The binder covers a patch of ADP-ribose pyrophosphatase from Thermotogae where several strands present hydrophobic side chains, bordered by loops and a short stretch of helix. Glutamates and lysines add charge to this surface.

The target's sequence is: MLIGVIFLRTKSHYAVVRGLLIRQGRVLLVKHEHKDRSSFWCLPGGLVEEGETIKQALVREIKEETHLDAVPDELVFVQEFLKEKVLELIFLCRVFSGEAKIGTDPDNPGQPVLTDLAWKFFEELPVLNVKPNRLIQMLVDSGTDALSLAQFTEVLSKDT

The starting design, a helical minibinder of 94 residues, is: DDDDDDDDDDRDADERFARIMLEVLRLILEKIQRAKEAGDEERAEELIAVLREFFTNPAFQVLAAYYGGKGLDPGDVEEAVNALIEAIERAARR

Backbone model:
Amino acid sequence: MLIGVIFLRTKSHYAVVRGLLIRQGRVLLVKHEHKDRSSFWCLPGGLVEEGETIKQALVREIKEETHLDAVPDELVFVQEFLKEKVLELIFLCRVFSGEAKIGTDPDNPGQPVLTDLAWKFFEELPVLNVKPNRLIQMLVDSGTDALSLAQFTEVLSKDT
Amino acid sequence: DDDDDDDDDDRDADERFARIMLEVLRLILEKIQRAKEAGDEERAEELIAVLREFFTNPAFQVLAAYYGGKGLDPGDVEEAVNALIEAIERAARR
């Protein structure tokens, strides 16, 4: 019997979905800013919420953050953060429409706010410290033509 | 602010995560099927290896145990994943 009380109480596992939207060697990024003005760039996305599929959550989050209507295509990266109990899923979105412009996040006290949006060249992503590192390196090395499928990266996140 | 609401949220979160895991498994199986239909056996084997690695993660071991999955045979990962999905769907249908 491998199941115990932990199995019945595995409540903190969540999924985050992000979109890899690419045009002419550039990736769409959004910038979040903390109250102390420190900031970070990341792929647009967010939590999968109750009542929606992974792809529905991705479409919703991209629309909210960027005003784009994206069509999720290939799952290209899966990463598990064991300490945080989060599964991160990244989809390539080759088809999208509209004009990218910064959106608004729901007000969440204590969370960084969305402050900017930009198309960045693949070579800029390492300089901006965009995660996950392995996906970013694949884009820099090979572009999107050979980006075909999910690479699992299991990362044990530890407090720094 | 009620503890009752917190308990319902935990159960809903567990169910949401299990559903998400099922969706991920189905997406990977679809990629395997497409690779096989295209005659790309090397690609199919890569994807099966991804499934095998995915199934050894603690989150998926919890899922498999929760829905009555069985220990995985490394040589038959694709069959084990399909069998797990079918078992989960049967249990949910009741």

The binder's second helix supplies much of the interface, with help from the third and from scattered residues elsewhere. All structures and binding outcomes here are computer predictions, with no measurement behind them. Each variant carries substitutions in the binder and is compared with the parent, the best design up to that point. Residues belong to the binder unless assigned to the target.

What follows from changing arginine 19 to phenylalanine? The variant is predicted to bind far worse, and the parent stays. Arg19, in the second helix, hydrogen-bonds to the backbone of target Glu52. A phenyl ring cannot make that bond, which may be why the variant has no reliable placement on the target.

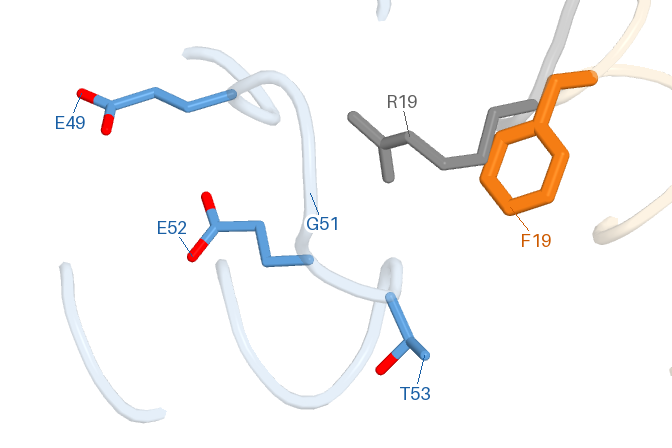
Arginine 19 to phenylalanine beside target Glu49, Glu52 and Thr53, with the old side chain gray, the new one orange and target residues blue. These views use one predicted model apiece and draw its polar contacts as dashes; the text counts only contacts that most of the models share.

How does phenylalanine 17 to glutamine fare with valine 62 to tryptophan? The pair is predicted to be severely damaging and is dropped. Phe17, in the second helix, rests against target His13 and Tyr14, while Val62, in the fourth, has no stable contact. No convincing complex emerges, and either the lost ring or the added bulk could be responsible.

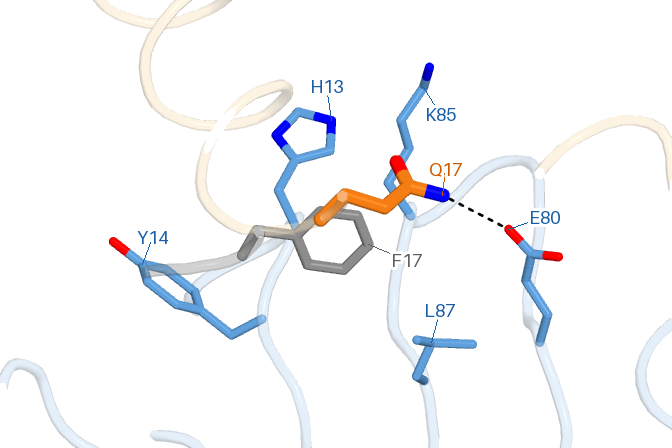
Phenylalanine 17 to glutamine near target His13, Tyr14 and Leu87.

What about aspartate 6 to glutamate with proline 58 to asparagine? This variant is predicted to bind better and becomes the parent. Position 6, in the first helix, has no lasting contact in either form. In the fourth helix, Pro58 only grazes target Leu82, whereas Asn58 hydrogen-bonds to target Glu80. Unlike proline, asparagine can donate a hydrogen bond to a carboxylate, a plausible source of the gain, though neither substitution is tested alone.

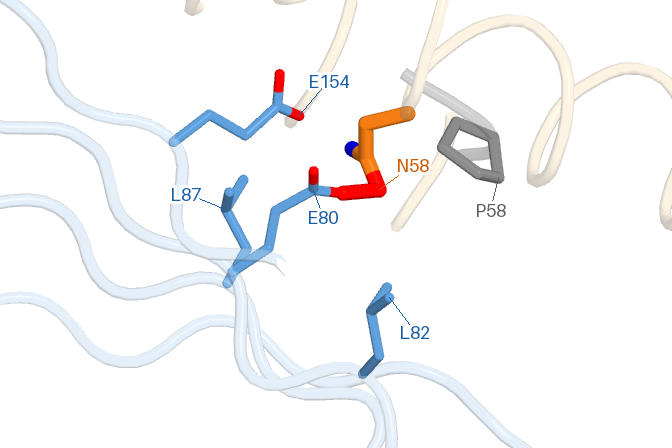
Proline 58 to asparagine beside target Glu80 and Leu82.

What do aspartate 9 to glutamate and arginine 16 to threonine do together? Predicted binding is essentially unchanged, so neither is kept. Position 9, in the first helix, loses a faint touch on target Arg9. In the second helix, Arg16 lies against target Glu49 and forms a salt bridge with target Glu50, both of which the shorter Thr16 merely brushes. That bridge seems dispensable in this setting.

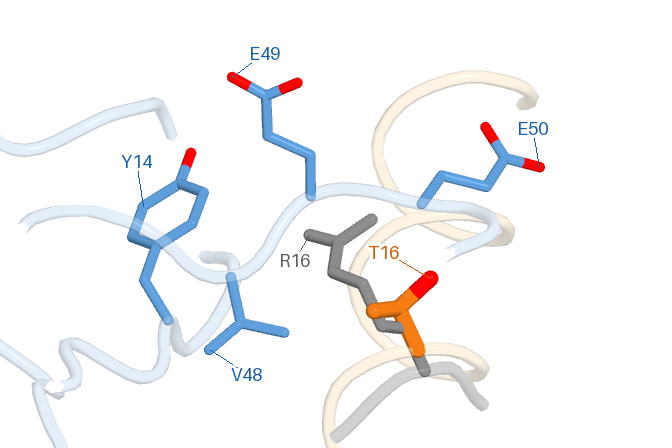
Arginine 16 to threonine near target Val48, Glu49 and Glu50.

What comes of phenylalanine 17 to glutamate plus arginine 19 to lysine? They are predicted to weaken binding greatly and are discarded. The parent's Phe17 nestles against target His13, Tyr14 and Leu87, and Arg19 bonds to the backbone of target Glu52. The variant finds no dependable position. A carboxylate probably suits the ring's largely nonpolar surroundings poorly, although the lysine may also contribute.

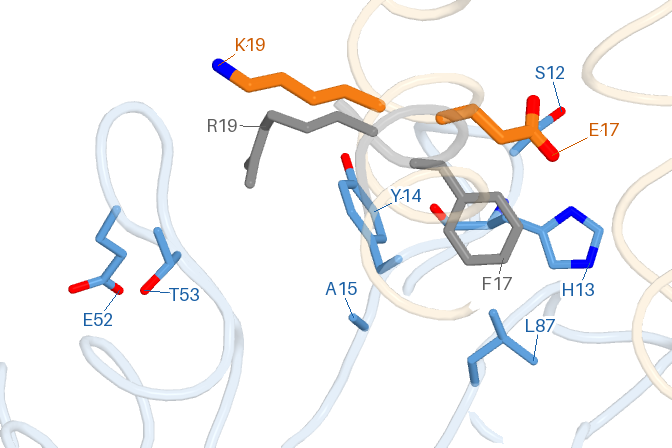
Phenylalanine 17 to glutamate and arginine 19 to lysine, with target His13, Tyr14, Glu52 and Leu87.

What is the effect of asparagine 57 to serine? The variant is predicted to bind far better and takes over as parent. Asn57, in the loop before the fourth helix, has no steady partner in the parent, but Ser57 meets target Phe152. Phe54 leaves target Val78 and Leu87 for that same ring, Val50 reaches target Ala150, and the Asn58 backbone bonds to target Glu80. The smaller side chain appears to let this whole region settle differently.

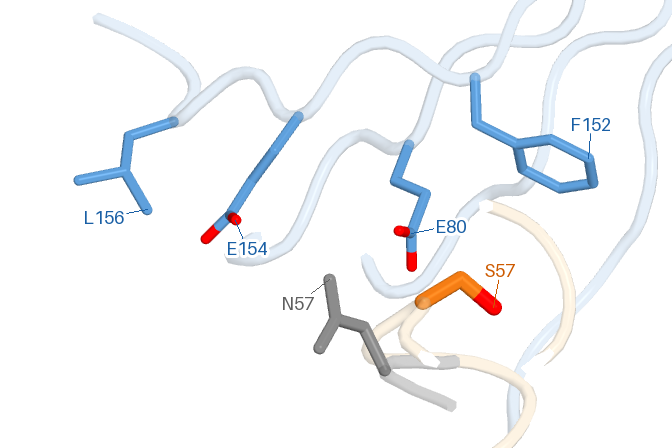
Asparagine 57 to serine beside target Glu80 and Phe152.

How does the design respond to phenylalanine 17 to glutamate with glutamate 23 to glutamine? Binding is predicted to be much worse, and the parent stands. Phe17 normally engages target His13, Tyr14 and Leu87. Farther along the helix, Glu23 touches target Thr53 and Ile54 and bonds to the latter's backbone. The variant cannot be placed with confidence, like the others lacking Phe17, which implicates the ring without isolating it.

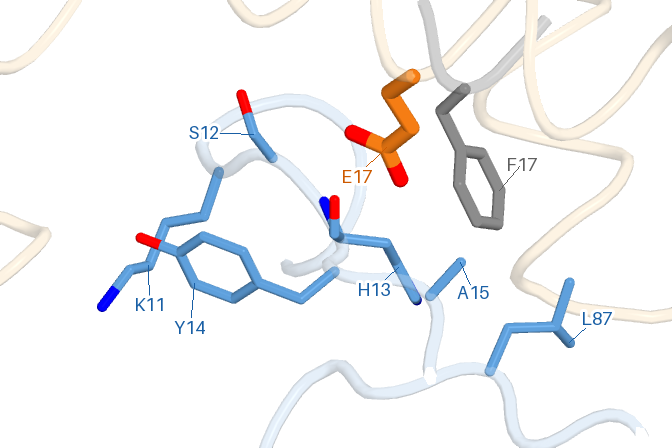
Phenylalanine 17 to glutamate among target His13, Tyr14, Ala15 and Leu87.

What happens with leucine 27 to valine and arginine 34 to asparagine, both in the second helix? The combination is predicted to be highly damaging and is rejected. Leu27 spans target Leu75 and Phe91, but valine reaches only the leucine. Neutral Asn34 loses the salt bridge to target Glu74, which pairs with Arg43 instead, and Leu47 and Val50 come off target Leu149. Side-chain reach may matter at either substituted position.

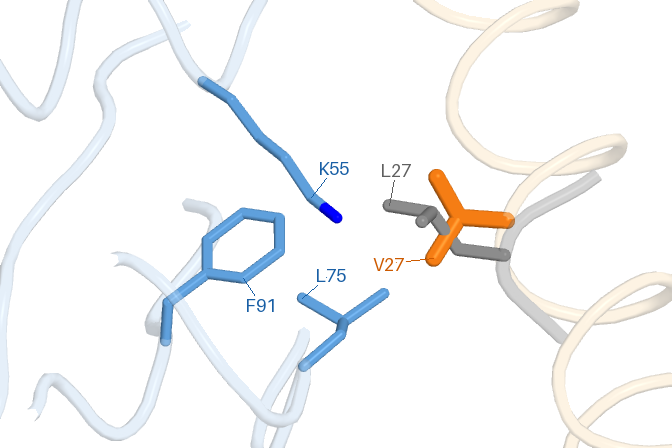
Leucine 27 to valine near target Leu75 and Phe91.

How does tyrosine 66 to isoleucine turn out? It is predicted to weaken binding sharply and is left behind. Neither side chain at this fourth-helix position holds a contact with the target, so the contacts do not explain the loss. The tyrosine might support the binder's own fold.

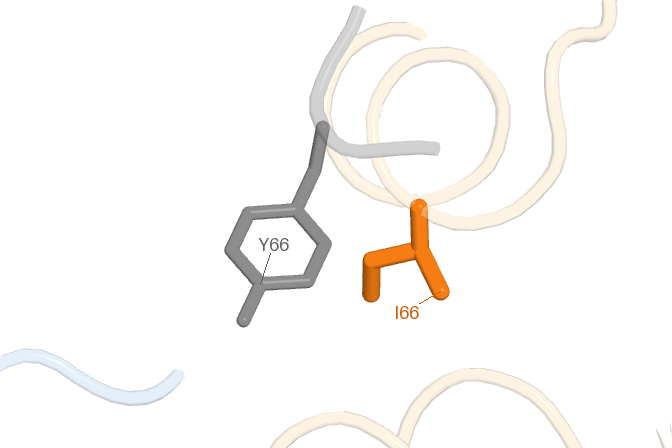
Tyrosine 66 to isoleucine, with no target residue near enough to draw.

What about arginine 16 to alanine alongside arginine 43 to glutamate? The variant is predicted to bind worse and is not kept. Ala16 gives up the arginine's contacts with target Glu49 and Glu50. In the third helix, position 43 trades a hydrogen bond to target Ser148 for contact with target Leu149. Lys31 also lets go of target Leu75, and Val50 of target Ala150, so the cost may be partly indirect.

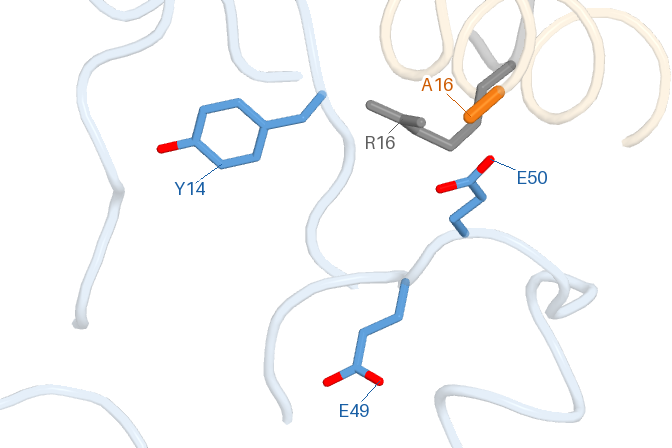
Arginine 16 to alanine beside target Glu49 and Glu50.

What does aspartate 14 to leucine do? It is predicted to be tolerated, with no real change, and the parent remains. Asp14, in the loop before the second helix, hydrogen-bonds to target Ser12, whereas leucine finds no regular partner. That bond appears to contribute little.

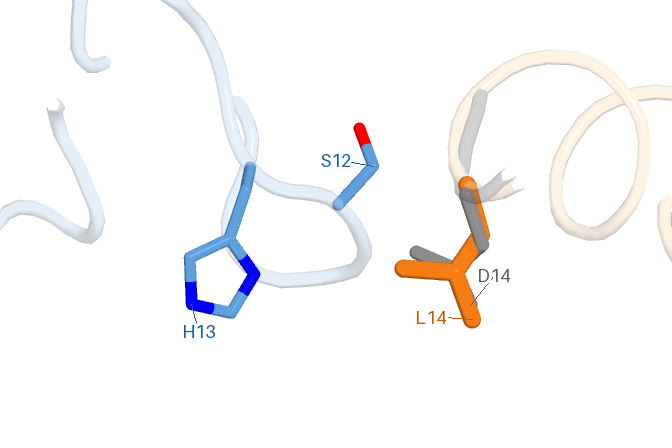
Aspartate 14 to leucine near target Ser12 and His13.

What results from alanine 13 to isoleucine with arginine 16 to threonine? The pair is predicted to be advantageous, and both pass into the new parent. Loop residue 13 skims target Ser12 and His13 before and after. Thr16 rests on target Glu50, without the arginine's salt bridge or its contact with target Glu49. Meanwhile Asp14 gains a salt bridge to target Lys11, and Val62 leaves target His13. The new bridge may help, but neither substitution earns sole credit, since Thr16 was previously tried with a different companion and parent.

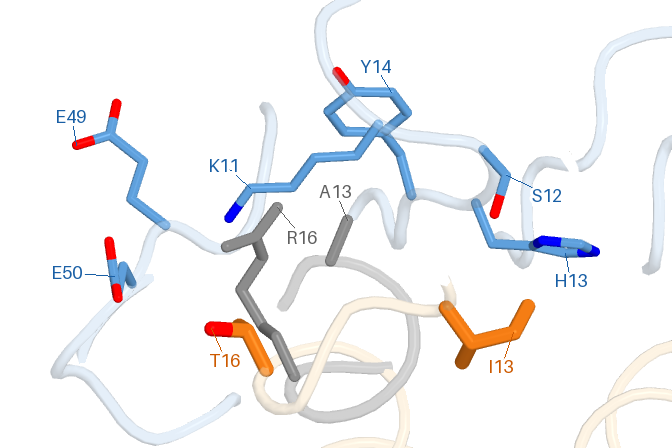
Arginine 16 to threonine and alanine 13 to isoleucine, with target Lys11, Ser12, His13 and Glu50.

How do valine 50 to threonine and proline 74 to glycine fare? The variant is predicted to bind much worse and is set aside. Val50, in the third helix, presses on target Phe152, which the similarly sized but polar threonine scarcely reaches. Position 74, in the fifth helix, has no stable contact either way. The binder shifts, parting Asp14 from target Lys11 and Ile28 from target Phe152. Polarity beside the ring or glycine's flexibility could be the cause.

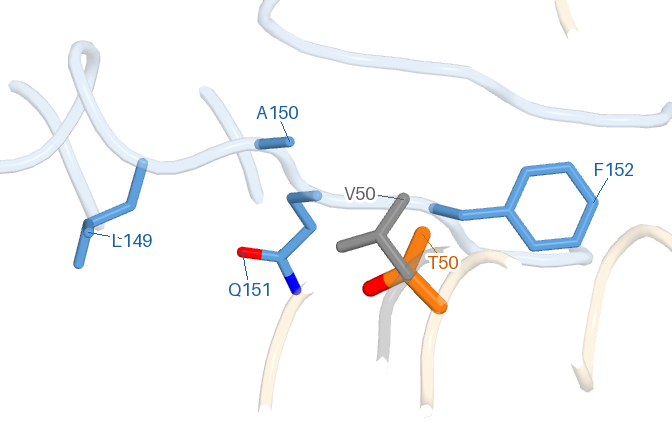
Valine 50 to threonine near target Ala150, Gln151 and Phe152.

What follows from glutamate 46 to arginine with phenylalanine 54 to isoleucine? These third-helix substitutions are predicted to weaken binding, and neither is retained. Arg46 gains only a glancing contact with target Leu149, while position 54 and Ile28 both lose target Phe152. The Asp14 salt bridge also goes, although Val62 regains target His13. Isoleucine may be a poor replacement where aromatic rings meet.

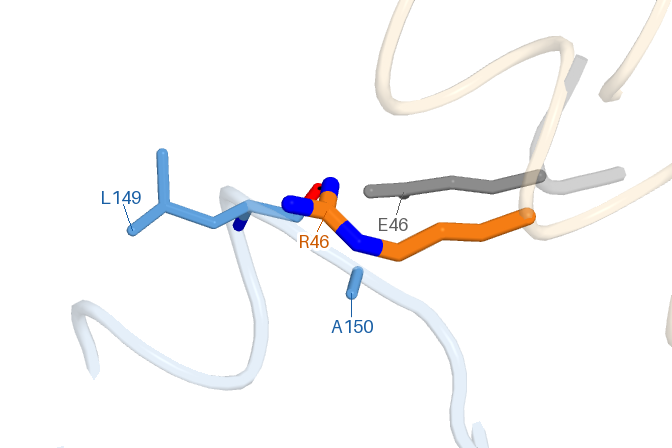
Glutamate 46 to arginine beside target Leu149 and Ala150.

What about aspartate 14 to asparagine with arginine 43 to lysine? The pair is predicted to be damaging, so the parent is unchanged. Uncharged Asn14 cannot keep the salt bridge to target Lys11 and only brushes target Ser12 and His13. Lys43 sits more firmly against target Ser148 than the arginine does, and Val62 meets target His13, but Ile28 loses target Phe152. The missing bridge is a possible cause; the earlier parent that tolerated Leu14 had no such bridge to lose.

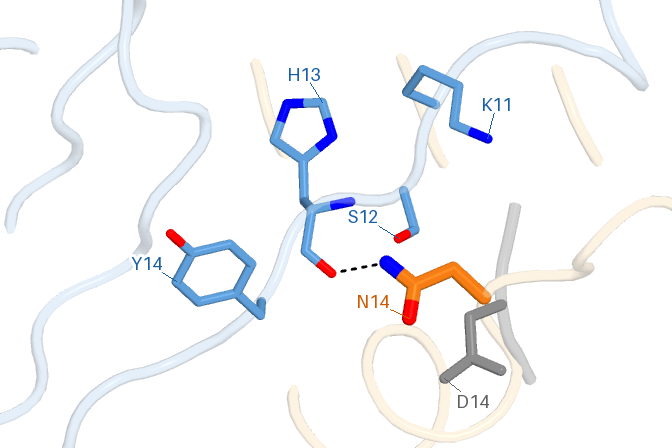
Aspartate 14 to asparagine near target Lys11, Ser12 and His13.

What if aspartate 14 to asparagine comes with valine 50 to threonine? Predicted binding is far worse, and the variant is dropped. Asn14 again loses target Lys11, and both Thr50 and Ile28 are off target Phe152. Both variants containing Thr50 suffer heavily, suggesting a need for a nonpolar side chain there, though it is never changed alone.

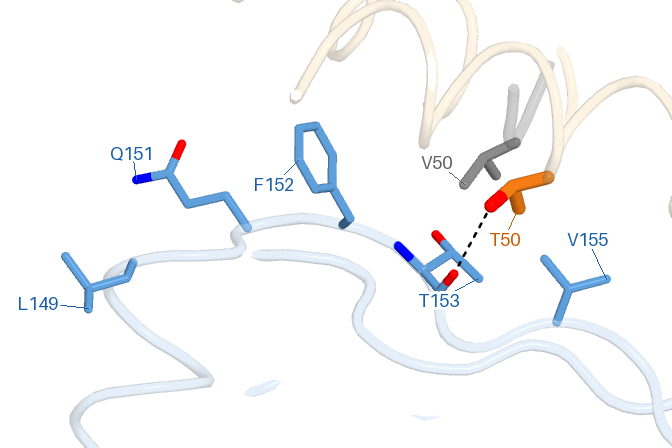
Valine 50 to threonine with target Leu149, Gln151 and Phe152.

What is the effect of aspartate 9 to glutamate with leucine 47 to glutamate? The variant is predicted to bind worse and is not adopted. Position 9 has no lasting contact in either form. Leu47, in the third helix, lightly touches target Leu149, whereas Glu47 lies against target Phe152. Ile13 gains target Ser12, but Asp14 loses target Lys11 and Lys31 no longer leans on target Leu75. A charge beside the nonpolar ring may be unfavorable despite the added contact.

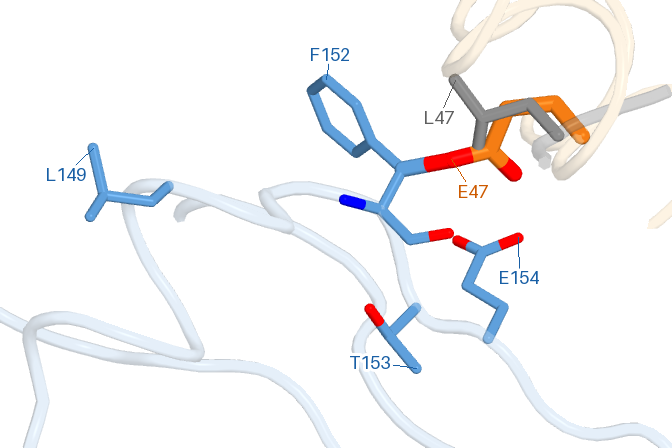
Leucine 47 to glutamate near target Leu149 and Phe152.

What comes of isoleucine 28 to tryptophan with alanine 59 to glutamate? They are predicted to be strongly damaging, and the parent holds. Ile28, in the second helix, contacts target Phe152, and the backbone of Ala59, in the fourth, bonds to target Glu80. The variant yields no trustworthy complex. Crowding by tryptophan and repulsion between glutamates are both reasonable explanations.

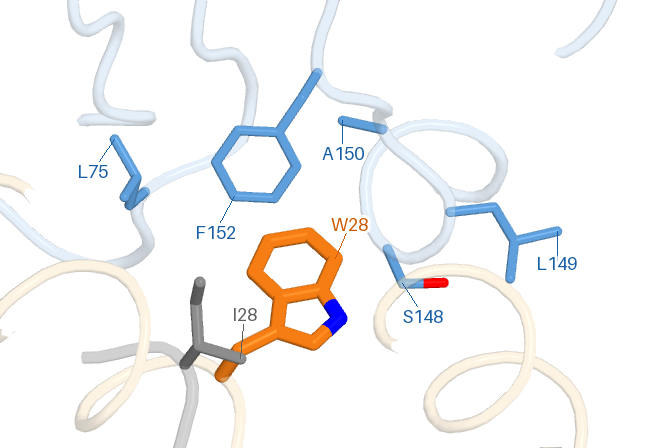
Isoleucine 28 to tryptophan near target Leu75, Leu149 and Phe152.

The best design overall is predicted to bind far better than the start. It carries aspartate 6 to glutamate, alanine 13 to isoleucine, arginine 16 to threonine, asparagine 57 to serine and proline 58 to asparagine.

Its sequence is: DDDDDEDDDDRDIDETFARIMLEVLRLILEKIQRAKEAGDEERAEELIAVLREFFTSNAFQVLAAYYGGKGLDPGDVEEAVNALIEAIERAARR

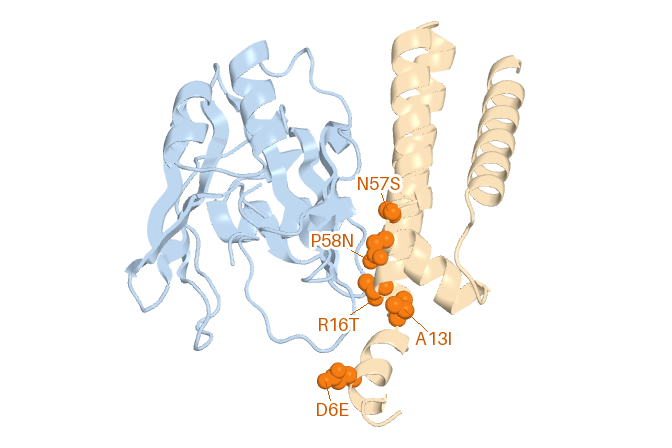
The whole final complex, with the target pale blue, the binder pale orange and side chains that differ from the start as orange spheres.

Against this target, the predictions favor a hydrophobic face along the second helix. Phe17 meets target His13, Tyr14 and Leu87, and Leu27 reaches target Leu75 and Phe91. Between them, the untested Ile20 and Val24 cover target Ala15, Val48, Ile54 and Leu89. A further nonpolar cluster of Ile28, Val50 and Phe54 gathers around target Phe152. Nearby, a small serine at position 57 brings the only predicted gain traced to a single substitution.

Around this core, the favored design offers polar partners: Asp14 for target Lys11, Lys31 and Arg34 for target Glu74, Glu23 for the backbone of target Ile54, and the backbones of Asn58 and Ala59 for target Glu80. Threonine suffices at position 16. The predictions also favor keeping Arg19 and Tyr66, although neither has a steady contact in the final complex. Judging from paired substitutions, they argue against polar side chains at positions 17 and 50, shorter ones at 27 and 34, extra bulk at 28, loss of the ring at 54, and negative charge at 47 or 59.